Side-chain swaps in an antibody Fv directed at a DUF3291 protein

The starting design is an antibody Fv that sits across two neighbouring patches of a DUF3291 domain-containing protein from Acidobacteriota. Structures and binding effects are all model predictions, and experiments might show otherwise.

Target sequence: MDTPWIKFATPDTNREYFALLSFLPLKKYRAIPAFLKFSFQIQKQLGATPGIIGYSLRAKILSRNFWTLSAWTDEKQLMDFVARIPHGQAMKAMMPHMGQTKFTKWNVLGSNLPLRWDETMERSKKGEPS

Starting design: VH: QVQLQESGPGLVKPSETLSLTCTVSGGSGSGSFSLFTWIRQSPGKGLEWIGHILTDEEIGYNPSLKSRLTISIDTSKTQFSLKLSSVTAADTAIYYCVRYDLVDEPYIWGQGTMVTVSS VL: DIQMTQSPSSLSASVGDRVTITCQASQDIDDYLNWYQQKPGKAPKLLIYDATNLQTGVPSRFSGSGSGTDFTFTISSLQPEDIATYFCQHHDGGTSAFGGGTKVEIK

The two are predicted to dock like this:
């Protein structure tokens, strides 16, 4: 299940933006309610978050796998968001319940936003030489 | 309280398609995290997991049955179905539908329905 | 595929006896194991989930222990109403597998 792209700002077509794909596997089904509760809180946090361009979420509940896909004006804005409450508290609470996470980061030209799941998943599988 | 009831023909001829429906009643409705499962029980073979469905995009099938098996659910999550093609006497069993809700409740089992495959 | 080996296939005990049933998984399943009770003509009833947790409304004489590959289900003091067949079930959302069952009778 993929959400639509949630847009917060219109990108400049010739500017580079910072993209993030997060892979967030859970060890147990019983961790899903708490994870989803934090996810809803974090989505509210994004509504007042500087630097967010847009995001989309993917959930595969039967495999307990979750992804976030987001675009930011720069990496600093993303890191500031990650550190703030409630996101920082959610990470601490959920860390014991997570499998092996993966975070893929890259620069994307504004003309290539919004990010697409099929292209992003291919990027994650192949790894990117710098 | 949520209740599950299996329905469908009790007798199916060999080589035909077994078709069952599970009807969900008695609750505030199924949430988006209701996992619906088909399980069967035959004499001498015990309990066998057939498959499950959360959404039309999240379905799992027993590998031994997968080539003959379709599970689906309606948009209101009040009915979900099982279709098993090309049946033989080995498919004779009591068929149960089961619900697990990740948020609300433990496993809830239907009463079961007997399906006999015979000419 | 994960296979569950349950033993014994049947047992007979007196009221008040301690009854022990075991299940062994073909590979490590952490604590992803349930225990069910099934009476004749009825659907299985969940007793123990995630190896050790007592389901709401289930009497405290029922218990479960173990993790990994070796699991034990115990009735601390057998009662007449406990005559049933008991099953273990491995569950992880991808597949599910059941033990062969243990028929419990009163002497």
């Amino acid at each position: 299940m993929d959400t639509p792209w949630i847009k917060f700002a219109t990108p400049d077509t010739n500017r580079e933006y910072f993209a993030l794909l997060s892979f967030l596997p859970l060890k147990k089904y019983r961790a899903i309610p708490a994870f989803l509760k934090f996810s809803f809180q974090i989505q509210k946090q994004l509504g007042a978050t500087p630097g967010i361009i847009g995001y989309s979420l993917r959930a595969k509940i039967l495999s307990r796998n979750f992804w976030t896909l987001s675009a930011w004006t720069d990496e600093k804005q993303l890191m500031d968001f990650v550190a703030r409450i409630p996101h920082g508290q959610a990470m601490k609470a959920m860390m014991p319940h997570m499998g092996q996470t993966k975070f893929t980061k890259w620069n994307v030209l504004g003309s290539n936003l919004p990010l697409r799941w099929d292209e992003t998943m291919e990027r994650s599988k192949k790894g990117e030489p710098s | 309280q949520v209740q599950l009831q299996e329905s469908g023909p009790g007798l199916v001829k060999p080589s035909e398609t077994l078709s069952l429906t599970c009807t969900v009643s008695g609750g505030s409705g199924s949430g988006s995290f209701s996992l619906f499962t088909w399980i069967r029980q035959s004499p001498g073979k015990g309990l066998e997991w057939i498959g499950h469905i959360l959404t039309d995009e999240e379905i799992g099938y027993n590998p031994s049955l997968k080539s003959r098996l379709t599970i689906s659910i309606d948009t209101s999550k009040t009915q979900f179905s099982l279709k098993l093609s090309s049946v033989t006497a080995a498919d004779t069993a009591i068929y149960y539908c089961v619900r697990y809700d990740l948020v609300d409740e433990p496993y809830i089992w239907g009463q079961g329905t007997m399906v006999t495959v015979s000419s | 595929d994960i296979q569950m080996t349950q033993s014994p296939s049947s047992l007979s005990a007196s009221v008040g006896d301690r009854v022990t049933i075991t299940c062994q998984a073909s590979q490590d399943i952490d604590d992803y194991l349930n225990w069910y009770q099934q009476k004749p003509g009825k659907a299985p009833k969940l007793l123990i989930y995630d190896a050790t947790n007592l389901q709401t409304g289930v009497p405290s004489r029922f218990s479960g222990s173990g993790s990994g590959t070796d699991f034990t289900f115990t009735i601390s003091s057998l009662q007449p109403e406990d005559i049933a067949t008991y099953f273990c079930q491995h569950h992880d959302g991808g597949t599910s597998a059941f033990g062969g069952g243990t028929k419990v009778e009163i002497k």

Binder residues are marked HC (heavy chain) or LC (light chain) and numbered sequentially along each chain. HC F33, L35, H52, L54 and E58 gather around target I61 and L62, while HC L102 rests on target Y29 and I32. The LC meets the stretch from target K27 to R30, with salt bridges from LC D31 to K28 and from LC D50 to R30. Each variant is built on, and compared with, the best design so far, called the template.

1. HC F33Y/L102G alters a CDR-H1 ring that lies against target L36 and I61 and a CDR-H3 leucine that covers target Y29 and I32. Against the template, predicted binding is much weaker. The variant has no reliable pose. Glycine removes a hydrophobic side chain and tyrosine brings a hydroxyl to a nonpolar patch, so either could be responsible.

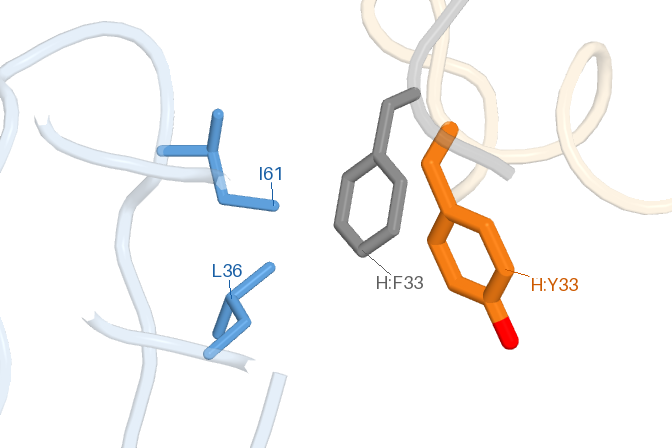
HC F33Y near target L36 and I61, overlaid on the template's pose, with the old side chain gray, the new one orange and target residues blue. Here and below, any dashes link polar atoms that lie close in one sampled model; the discussion ignores those that don't recur across predictions.

2. HC L102I with LC Y32Q/H91N changes that leucine, a CDR-L1 tyrosine and a CDR-L3 histidine. The tyrosine lies against target K28 and hydrogen-bonds to the K27 backbone, whereas the histidine has no lasting contact. The model suggests that this variant loosens binding. Its placement is uncertain, but losing the ring beside K28 is a plausible cost.

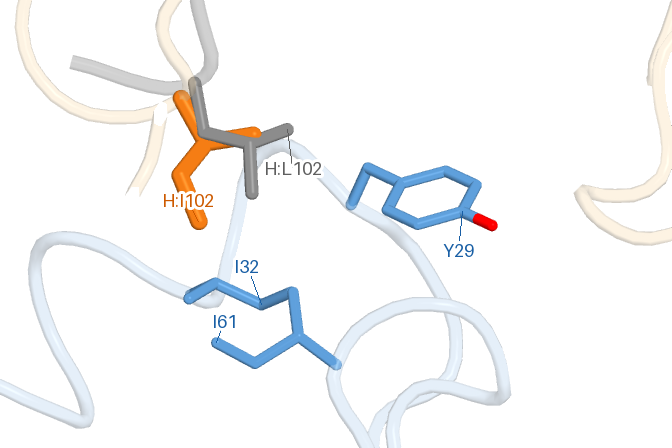
HC L102I with target Y29, I32 and I61.

3. HC L35F/E105D enlarges a CDR-H1 residue touching target L62 and shortens a CDR-H3 acid with no regular partner. The predicted effect is unfavorable. No dependable pose emerges, leaving the cause open, although a new ring close to HC F33 might crowd the site.

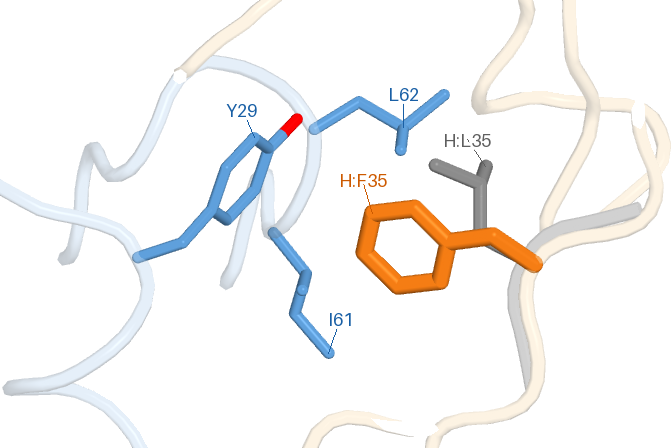
HC L35F with target Y29, I61 and L62.

4. HC L54A with LC H91E trims a CDR-H2 leucine resting on target I61 and L62 and makes the noncontacting histidine acidic. Computed binding is far weaker than the template's. The model cannot place the variant with confidence. Alanine probably covers too little of the hydrophobic pair, though the new charge may also contribute.

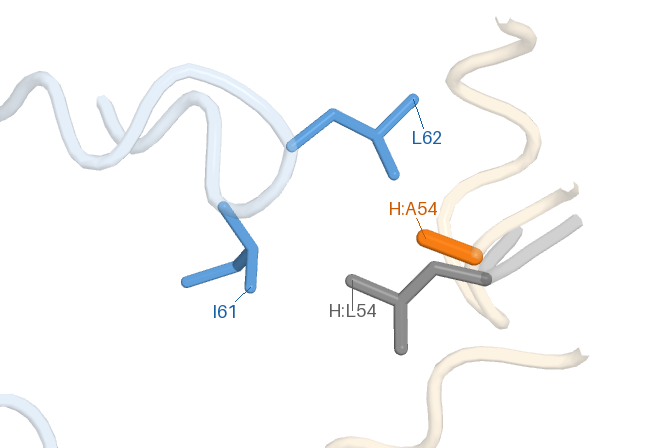
HC L54A beside target I61 and L62.

5. HC E58W/L102I pairs isoleucine over target Y29 and I32 with a swap in CDR-H2. There, HC E58 lies along target K60, I61 and L62 and hydrogen-bonds to the backbone of the last two. Modelling suggests a much looser complex. The pose is unresolved, but tryptophan cannot accept hydrogen bonds as a carboxylate does, which makes it the likelier culprit.

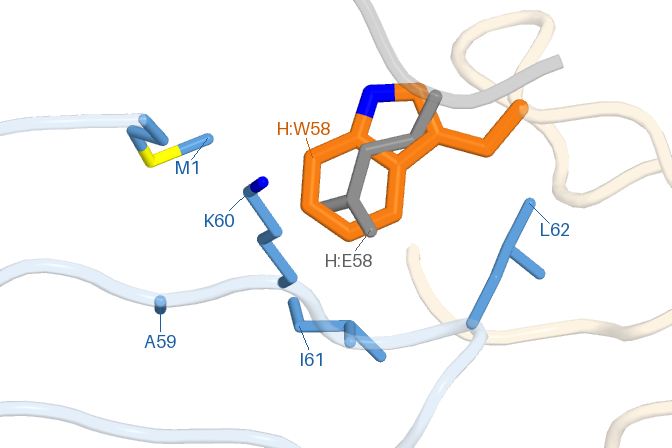
HC E58W with target M1, A59, K60, I61 and L62.

6. HC E105D/Y107E with LC G94L changes two CDR-H3 residues without persistent contacts and a CDR-L3 glycine that grazes target Y29. The predicted effect is favorable, and this variant becomes the template. HC D105 forms a salt bridge with target R30, while LC D50 switches from R30 to K28. HC E107 has no stable partner, and LC L94 brushes target S63. Better charge pairing may explain the gain, but no swap is isolated, and HC E105D also appeared in the weaker variant 3.

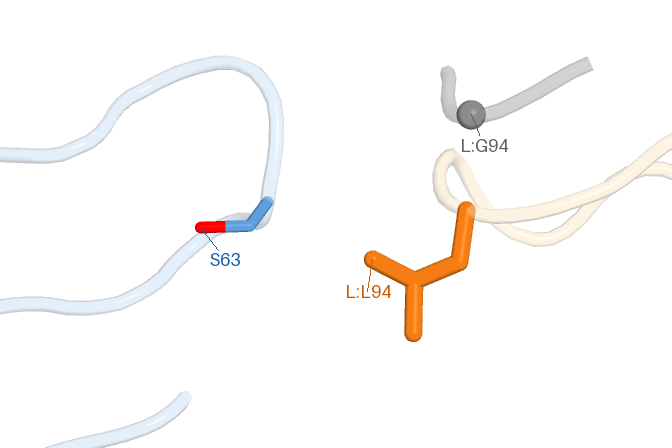
LC G94L beside target S63.

7. HC L54I/I59V with LC Y32L changes the leucine on target I61, a CDR-H2 isoleucine skimming target L62, and the tyrosine on target K27 and K28. Relative to the template, binding is predicted to be much weaker. No trustworthy pose is found. Leucine cannot supply the tyrosine's hydrogen bond, and the HC swaps may disturb the fit of CDR-H2.

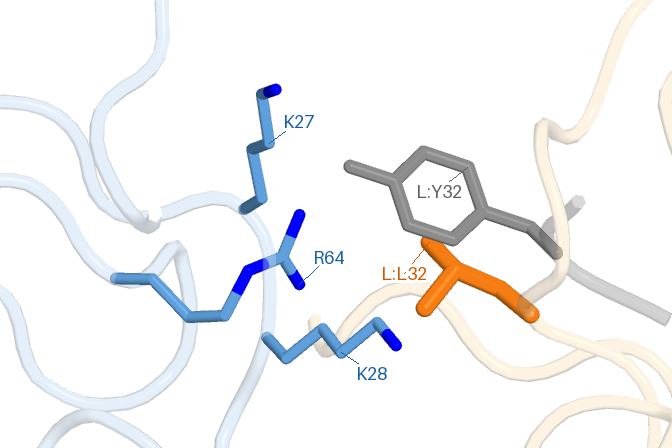
LC Y32L with target K27, K28 and R64.

8. HC L54P/E57S/E58F rewrites CDR-H2, replacing the leucine on target I61, a glutamate grazing target M1, and the glutamate bonded to the target backbone. The model points to greatly loosened binding. It offers no firm pose. Proline may distort the loop, and phenylalanine has no side-chain atoms able to keep those hydrogen bonds.

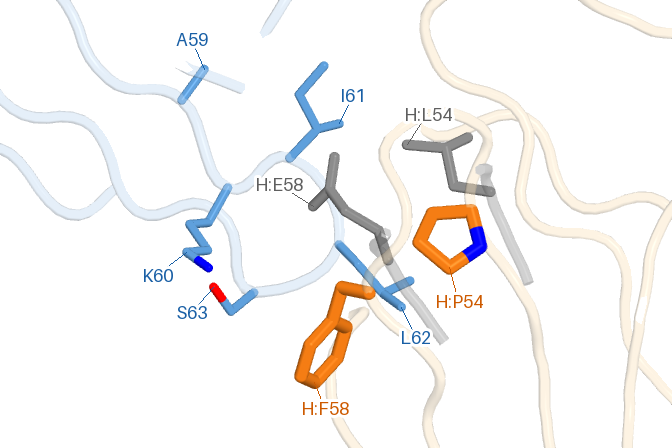
HC E58F and L54P overlaid on the template's pose, with target residues A59 to S63.

9. HC F33L/L35F exchanges the CDR-H1 ring on target L36 and I61 with the leucine on target L62. The computed effect is favorable, and both swaps are carried forward. HC L33 keeps only L36, but HC F35 reaches target Y29 as well as L62. HC L102 picks up target I32, while HC V103 loses its packing on target P33. Given variant 3, the ring at HC 35 may need a smaller neighbour at HC 33, although the templates also differ.

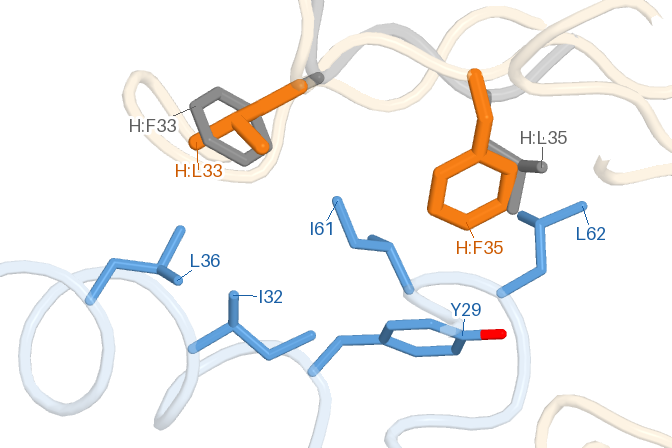
HC F33L and L35F with target Y29, I32, L36, I61 and L62.

10. HC L102I with LC H91N revisits the leucine, now on target Y29, I32 and P33, and the histidine that lacks a steady partner. Predicted binding is stronger, making this the new template. HC I102 keeps all three contacts, LC N91 adds none, and HC L33 now reaches target I61. A subtle improvement in packing is possible. Both swaps occurred in variant 2, so its loss probably reflects LC Y32Q or the earlier template.

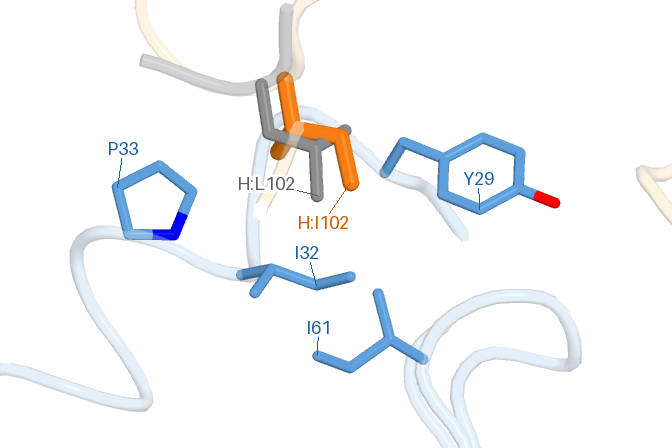
HC L102I with target Y29, I32, P33 and I61.

11. HC I59L with LC D31N changes the isoleucine at the edge of target L62 and the CDR-L1 aspartate paired with target K28. The modelled complex suggests a large loss of binding. HC L59 still only skims L62, while LC N31 makes a hydrogen bond in place of the salt bridge. Lost charge pairing is the most visible explanation, though HC I59L may share the blame.

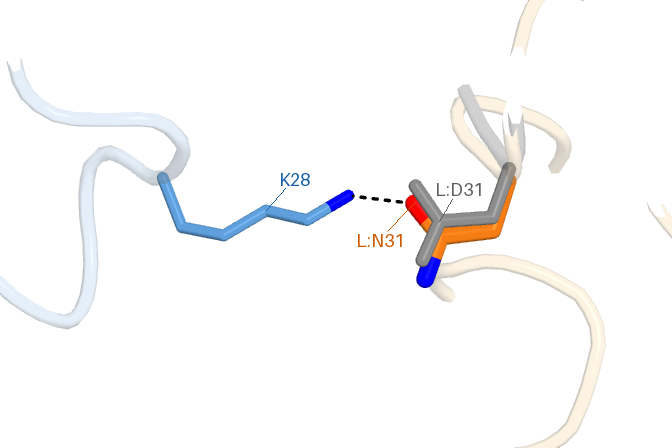
LC D31N beside target K28.

12. HC L54V/I59T shortens the leucine on target I61 and L62 and makes the isoleucine bordering L62 polar. The predicted effect is strongly unfavorable. Both positions retain their contacts, but HC E58 no longer rests against I61. CDR-H2 may seat less closely, yet so small a difference hardly explains the size of the loss.

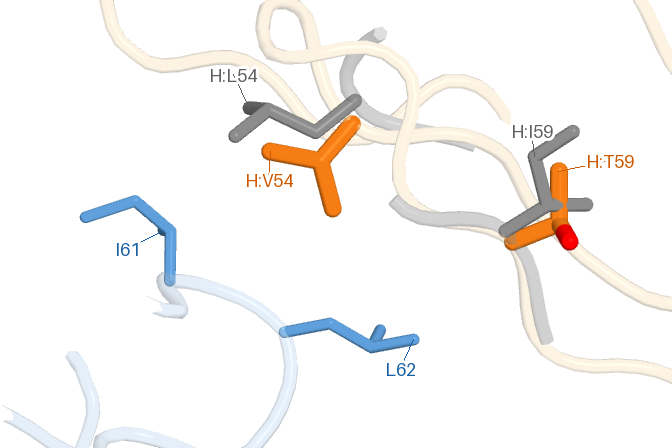
HC L54V and I59T with target I61 and L62.

13. LC D50E/G93V lengthens the CDR-L2 acid paired with target K28 and adds a side chain to a CDR-L3 glycine lightly touching target Y29, L62 and R64. Against the template, expected binding is far weaker. The pose becomes uncertain. Valine may not fit where the two target patches meet, or the longer acid may misalign the salt bridge.

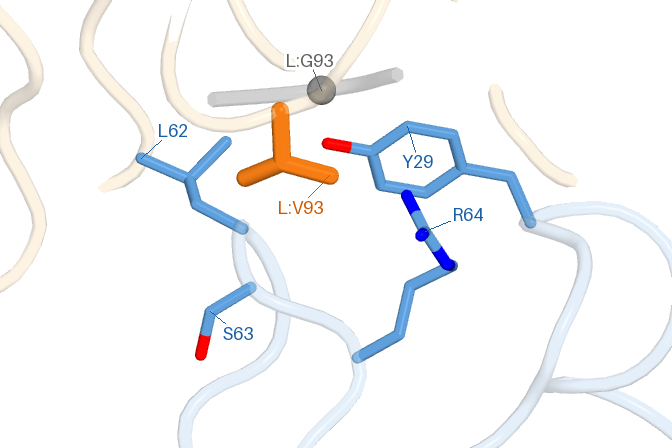
LC G93V with target Y29, L62, S63 and R64.

14. HC G29I/I59T/V103D changes a CDR-H1 glycine without lasting contacts, the isoleucine near target L62, and a CDR-H3 valine grazing target P33. The model suggests much looser binding. The swapped positions touch the target as little as before. Although LC L94 gains target L62, HC F35 loses it, and HC E58 loses its packing on target K60 and I61. The swaps seem to act indirectly, perhaps by reshaping the loops.

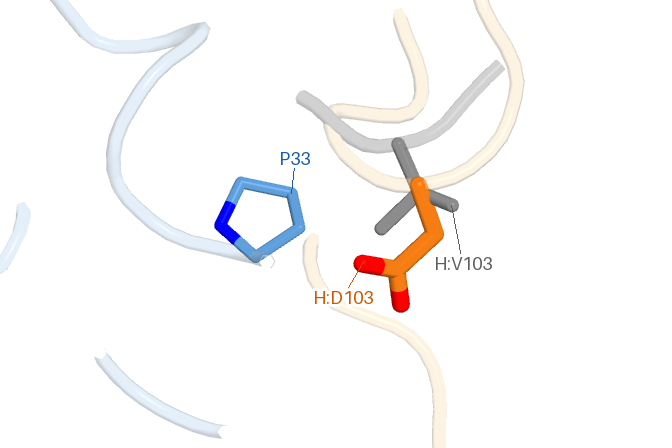
HC V103D beside target P33.

15. HC L54D with LC Y49S replaces the leucine on target I61 and L62 and a framework tyrosine lying against target R30. The computed effect is unfavorable. HC D54 keeps only L62, HC E58 slips off I61, and LC S49 has no steady contact. LC D50 regains a salt bridge with R30, which apparently does not offset the lost packing.

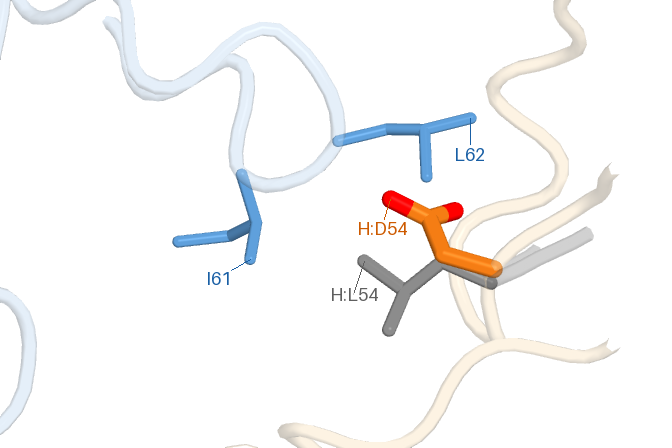
HC L54D with target I61 and L62.

16. HC L54I/E58D makes conservative swaps at the leucine on target I61 and L62 and the glutamate bonded to their backbone. Predicted binding is much weaker than the template's. No convincing pose remains. Aspartate may be too short to reach the backbone, and isoleucine branches earlier than leucine, so shape may matter even when chemistry is preserved.

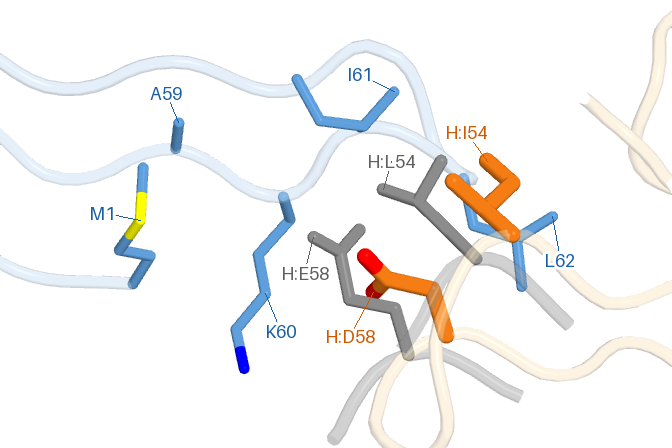
HC E58D and L54I with target M1, A59, K60, I61 and L62.

The best design overall is variant 10, carrying HC F33L/L35F/L102I/E105D/Y107E and LC H91N/G94L. It is predicted to bind far better than the starting design, with moderate confidence in its interface.

Final design: VH: QVQLQESGPGLVKPSETLSLTCTVSGGSGSGSLSFFTWIRQSPGKGLEWIGHILTDEEIGYNPSLKSRLTISIDTSKTQFSLKLSSVTAADTAIYYCVRYDIVDDPEIWGQGTMVTVSS VL: DIQMTQSPSSLSASVGDRVTITCQASQDIDDYLNWYQQKPGKAPKLLIYDATNLQTGVPSRFSGSGSGTDFTFTISSLQPEDIATYFCQHNDGLTSAFGGGTKVEIK

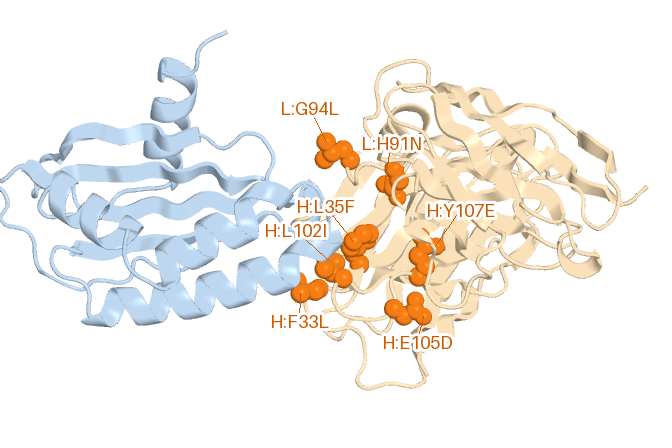
The final complex, with the target pale blue, the binder pale orange and side chains that differ from the start as orange spheres.

The predictions favor close hydrophobic cover of target I61 and L62, supplied by HC L33, F35, H52 and L54, with HC E58 bonded to the backbone there. Target Y29 is covered by HC F35, Y100 and I102, the last also reaching target I32 and P33. The basic stretch favors acids and aromatic rings: LC D31 and D50 pair with target K28, LC Y32 lies against it and bonds to the K27 backbone, and LC Y49 meets target R30. At the margin, LC L94 rests on target S63 and LC D92 makes a backbone hydrogen bond with target R64. The HC D105 salt bridge is not among the final contacts, so its importance is uncertain.

The predictions argue against replacing HC L54, E58 or I59 or LC Y32, since every variant that did so fared worse. They also discourage neutralizing LC D31 or removing the side chain at HC 102. Because swaps always came in groups, these warnings are inferences, and a swap that accompanies a loss on one template can accompany a gain on another.